The binder covers a patch of Immunity protein 21, from Streptomycetaceae, where strands, loops and helices bring aromatic and aliphatic side chains together with polar and acidic ones. It is a 73-residue minibinder that initially meets this surface with helices 1 and 3.

Target sequence: MISATARIWASNNQYWINGDVFDVGEWDYTGFNGLVAPIAAPGVLHDPGDFAVVMTGTETGPVSVTVEVAEHEPVPVDDGAWDEIVEVSLLLPGARPCVTTDMEDEAPLLPAFTAAGPGPFRVCVHARGRDAGQEELIVEDDPVEEHLIQVWPAPAAPTQVIKTSDTYGMSFRTPN

Starting binder: LASVDRAIRRLLAQLQTALQLFKRRLSDEQREELQRKLDKIIEILRSDDSYDEERVRERLSRIFEEVREIRRQ

Predicted structure:
Amino acid sequence: MISATARIWASNNQYWINGDVFDVGEWDYTGFNGLVAPIAAPGVLHDPGDFAVVMTGTETGPVSVTVEVAEHEPVPVDDGAWDEIVEVSLLLPGARPCVTTDMEDEAPLLPAFTAAGPGPFRVCVHARGRDAGQEELIVEDDPVEEHLIQVWPAPAAPTQVIKTSDTYGMSFRTPN
Amino acid sequence: LASVDRAIRRLLAQLQTALQLFKRRLSDEQREELQRKLDKIIEILRSDDSYDEERVRERLSRIFEEVREIRRQ
């Protein structure tokens, strides 16, 4: 298992996992679940997505993000510490899929998702403090919002919404 | 849009994503108005090889500020 923590600069309430900008008007957002949106290329199903958008409560500023890359599904952690937990499958094409920021050169701050082998990948996103991020919107110094992203190679499987408890996440959830 | 600077494309994608995912926090009319403003910027980027990058960034940032102000009301 490889683990690292970095301050990831959220911009416009988001950061991405391995996003490449292409015909944005044709993205399929149907798979969004209040925390993470798996995104597929035009004409491809959103599950598994090619990459993902993670929605932050912080509009502009640092979010503390920990990435843990493992060879196998991790032992369940105490989910009492997190407000939102969602597990998705992602393809993450390319040589070094990772959490990305507005500045691509900061990709080495967190481990590549391929550190434990090739994809597809199971990705479990945990978040806390998103409601605090929404209250502040612009965070200048220390993060008020924390994420944990667990990653392991696994066959694609349906999205699993494990925990939903923050107000921010509820604001995105619509009936199918 | 392939020839447009990557940072501008990323900002545009971030704003389009926000409009799509914030739909419950905006009225249909507000979302359509903001979408029209984004579409106009897209047209400028497609039709002009020598666009003013800084001005485009300012217009995109202004759209996001409008969304923030609407949420606070």

All structures and binding outcomes here come from prediction, not measurement. Each variant is made from the best design so far, called the parent, and substitutions always refer to the binder.

## T17Q and A18E

Do T17Q and A18E compromise recognition of the target? Yes, predicted recognition is severely compromised. In the parent's helix 1, Thr17 hydrogen-bonds to target Tyr29 and packs against it and Val53, while Ala18 grazes target Gln14. The variant cannot be placed reliably on the target. The larger side chains may not fit, though neither can be blamed alone.

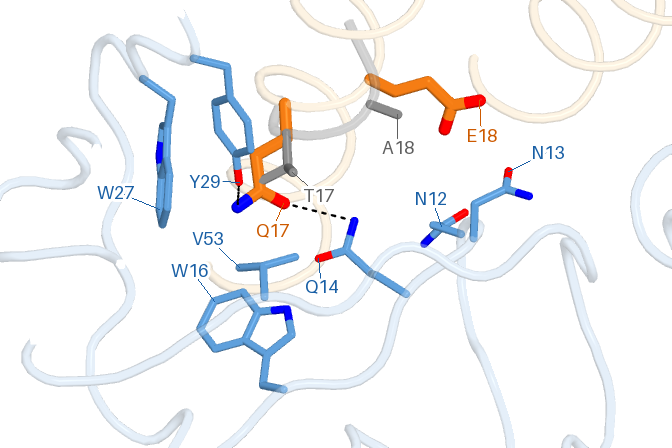
T17Q and A18E near target Gln14, Tyr29 and Val53, with old side chains gray, new ones orange and target residues blue. The close-ups each come from a single predicted structure, whose polar contacts are dashed; the text follows the consensus of the predictions, so the two can differ.

## R71K

Is the R71K variant a stronger or weaker binder than the parent? Stronger, by prediction. On helix 3, Arg71 hydrogen-bonds to target Gln134. Lys71 instead bonds to target Asn12 and Asn13 and forms a salt bridge with Glu59, suggesting that its compact charged tip suits this polar cluster. R71K is carried forward.

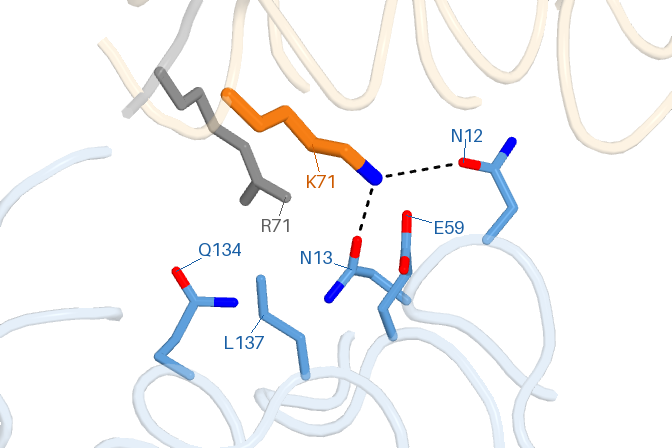
R71K with target Asn12, Asn13, Glu59 and Gln134.

## L12K

What does L12K do to binding strength? Predicted strength falls sharply. Leu12 in helix 1 rests against target Val24, whereas lysine finds no lasting partner. Binder Ile42 also loses Val24, although Ala13 gains it. The loss of leucine's nonpolar packing is a likely cause.

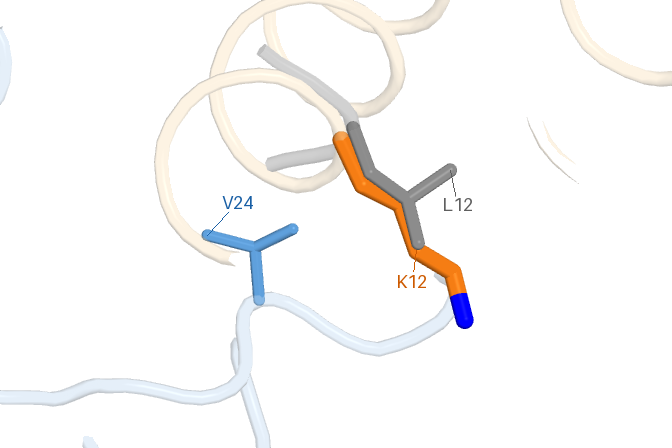
L12K beside target Val24.

## L21K

Does the L21K variant bind less well than the parent? Yes, it is predicted to bind far less well. Leu21 in helix 1 nestles among target Tyr29, Phe32 and Met55, and with lysine no dependable binding arrangement emerges. Burying a charge among these hydrophobic groups is probably too costly.

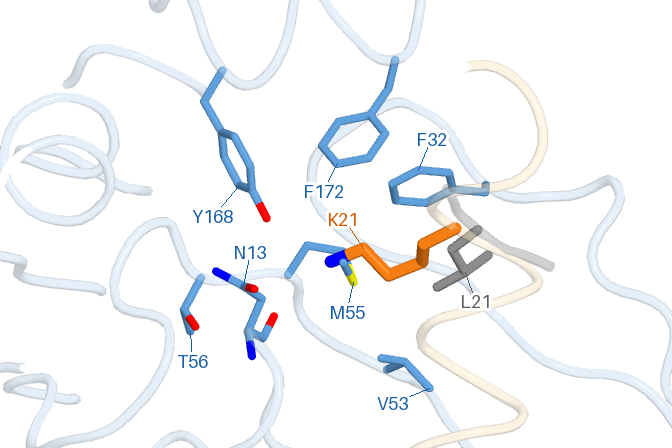
L21K, overlaid on the parent's pose, with target Phe32, Met55 and Phe172.

## R24W and K71P

Do R24W and K71P impair recognition? Yes, modelled recognition suffers. Binder position 24 trades a hydrogen bond to the backbone of target Arg173 for packing against Ser171 and Phe172. Pro71 loses the lysine's hydrogen bonds and salt bridge and may also distort helix 3, but the two substitutions' effects cannot be separated.

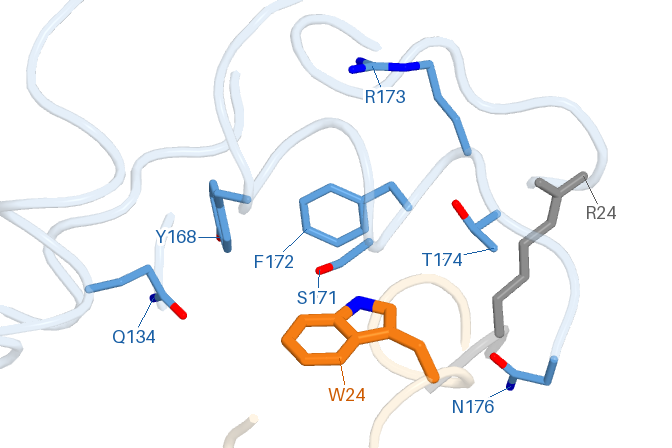
R24W with target Ser171, Phe172 and Arg173.

## A18V

Does A18V make a stronger or weaker binder? The prediction is a stronger one. Ala18 only brushes target Asn12 and Gln14, while Val18 packs against Asn12, plausibly filling a small gap. Binder Gln14 switches a hydrogen bond from target Ser11 to Asn12, and binder Ala13 and Arg25 gain contacts with target Trp27 and Gln134, respectively. This variant becomes the parent.

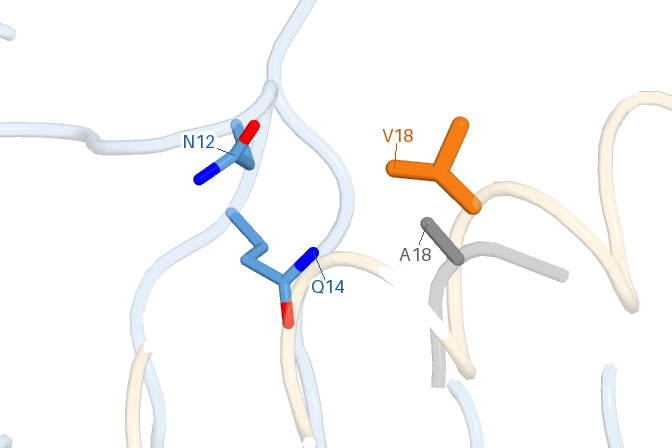
A18V with target Asn12 and Gln14.

## R10I and I42K

How do R10I and I42K affect binding strength? Computed strength increases. Ile10 gives up arginine's salt bridge with target Asp102 and its contact with Trp16, but still touches Asp102. On helix 2, Lys42 lies against target Val24, which Ile42 hardly reaches, and binder Arg9 joins it. Better coverage of Val24 may outweigh the lost charge pair. Both substitutions are kept, with neither credited alone.

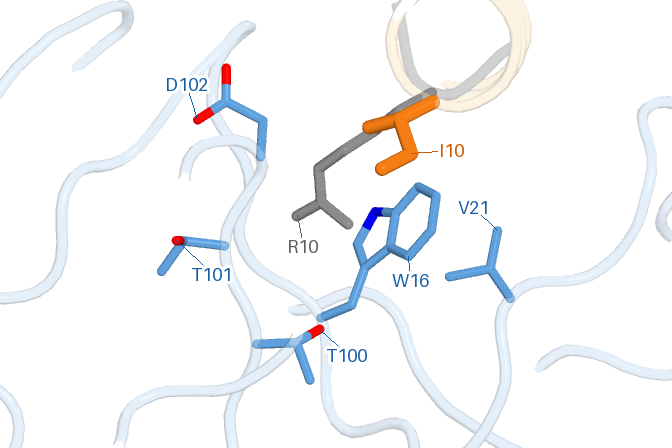
R10I with target Trp16 and Asp102.

## T17H and R68Y

Does the variant with T17H and R68Y bind less well than the parent? Yes, far less well in the prediction. The parent's Thr17 hydrogen-bonds to target Tyr29, and its Arg68 pairs with target Glu59, bonds to Thr60 and touches Ile138. The variant yields no trustworthy complex. Bulky rings may disrupt either polar anchor, or both.

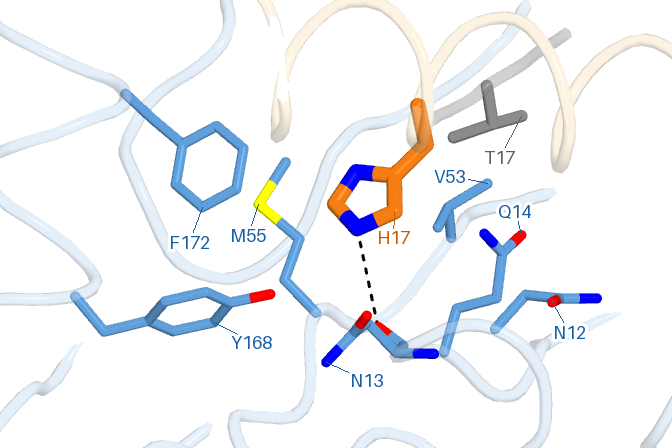
T17H with target Asn12, Gln14, Val53 and Met55.

## R9W and L15H

Is recognition compromised by R9W and L15H? Yes, it is predicted to decline. In helix 1, Trp9 retains arginine's contact with target Val24 and adds Val21, while His15, like leucine, only skims target Asn12. Binder Leu12 loses target Val24, and Arg68 loses its bond to target Thr60, which may offset the added packing.

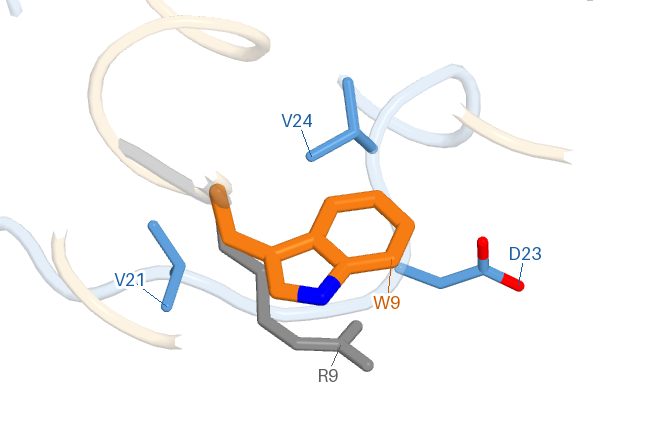
R9W with target Val21 and Val24.

## I10K

Is the I10K variant stronger or weaker than the parent? Neither, its predicted binding is about on par. Ile10 touches target Asp102, whereas Lys10 lies against target Trp16 and hydrogen-bonds to the backbone of Thr101. The exchange appears even, and the parent keeps Ile10.

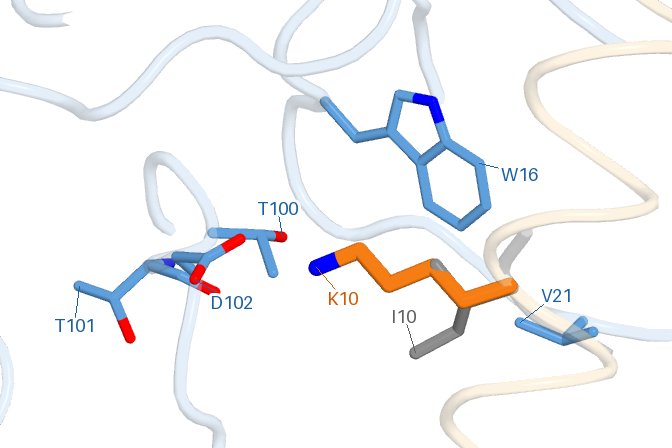
I10K with target Trp16, Thr101 and Asp102.

## Q20F and R72H

What is the impact of Q20F and R72H? Binding strength is expected to decrease. Phe20 meets target Tyr29 as glutamine does, binder Gln16 gains a bond to that tyrosine, and His72 firms up a faint contact with target Leu137. However, binder Arg68 loses target Thr60 and Ile138, so a loosened helix 3 may be responsible.

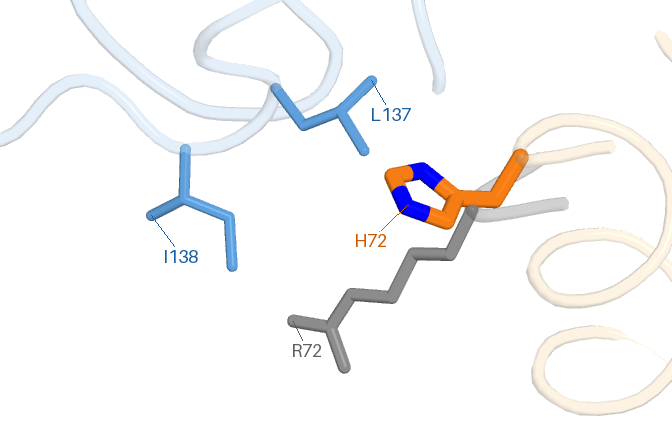
R72H with target Leu137 and Ile138.

## A13R and Q20F

Do A13R and Q20F compromise recognition? Yes, the predicted loss is large. Arg13 still contacts target Trp16 and Trp27, and Phe20 still contacts target Tyr29. Binder Arg9 leaves target Val24, but the contacts explain little. Arginine may crowd a site that fits alanine, although it is not tested alone.

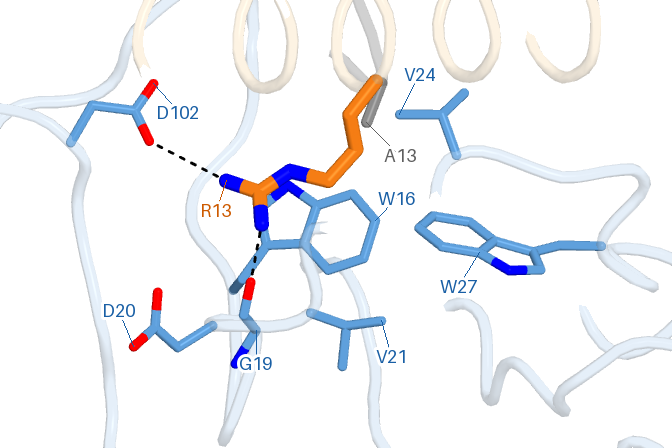
A13R with target Trp16 and Trp27.

## Q16K and L21V

Do Q16K and L21V leave the binder holding the target less well? Yes, much less well, as modelled. Lys16 replaces a glancing contact with target Tyr29 by a hydrogen bond to the Gly25 backbone. Val21 keeps target Phe32, Met55 and Phe172 but loses Tyr29. Valine may underfill this hydrophobic site, though Lys16 could contribute too.

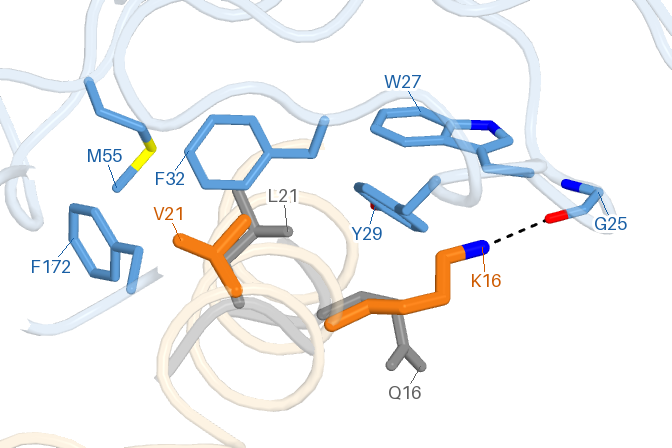
L21V and Q16K with target Gly25, Tyr29, Phe32 and Met55.

## I10L and L15T

Is the binder stronger or weaker with I10L and L15T? It is predicted to be much weaker. Leu10 keeps target Asp102 and adds Trp16, while Thr15 loses a marginal contact with target Asn12. Binder Arg9, Thr17 and Arg68 each lose an interaction. Threonine favors helices less than leucine and might unsettle helix 1, but its role is not isolated.

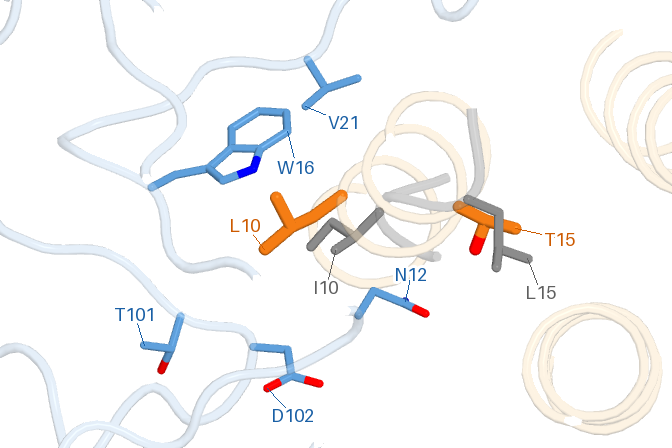
I10L and L15T with target Asn12, Trp16 and Asp102.

## K42L

How does K42L change binding strength? Predicted strength decreases. Lys42 rests on target Val24, but Leu42 makes no persistent contact, and binder Arg9 loses Val24 too. Lysine's long stem probably spans the distance from helix 2 more readily than a shorter, branched chain.

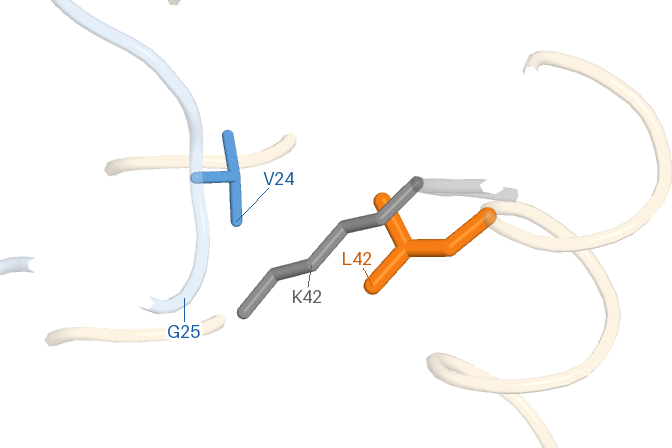
K42L with target Val24 and Gly25.

## What the target wants

The best design carries R10I, A18V, I42K and R71K. Its interface is modelled with confidence, and it is predicted to bind far better than the start.

Final binder: LASVDRAIRILLAQLQTVLQLFKRRLSDEQREELQRKLDKIKEILRSDDSYDEERVRERLSRIFEEVREIKRQ

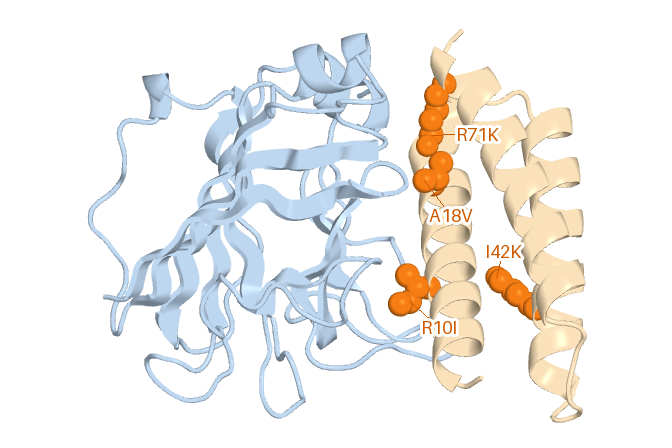
The final complex, with the target pale blue, the binder pale orange and side chains that differ from the start as orange spheres.

The predictions favor a closely fitted helix 1. Binder Leu21 and Phe22 cover the hydrophobic patch around target Met55 and Phe172, small Ala13 faces two tryptophans, and Val18 adds modest bulk. Binder Gln14 and Thr17 supply hydrogen bonds, while Leu12 and the long side chains of Arg9 and Lys42 surround target Val24. On helix 3, positively charged Arg68 and Lys71 pair with target Glu59. Binder position 10 accepts isoleucine or lysine.

The predictions argue most directly against lysine at binder positions 12 and 21 and leucine at 42. Paired substitutions suggest, less firmly, avoiding larger residues at 13 and 17, polar ones at 15, phenylalanine at 20, a shorter chain at 21, and loss of the positive charge at 68 or 71.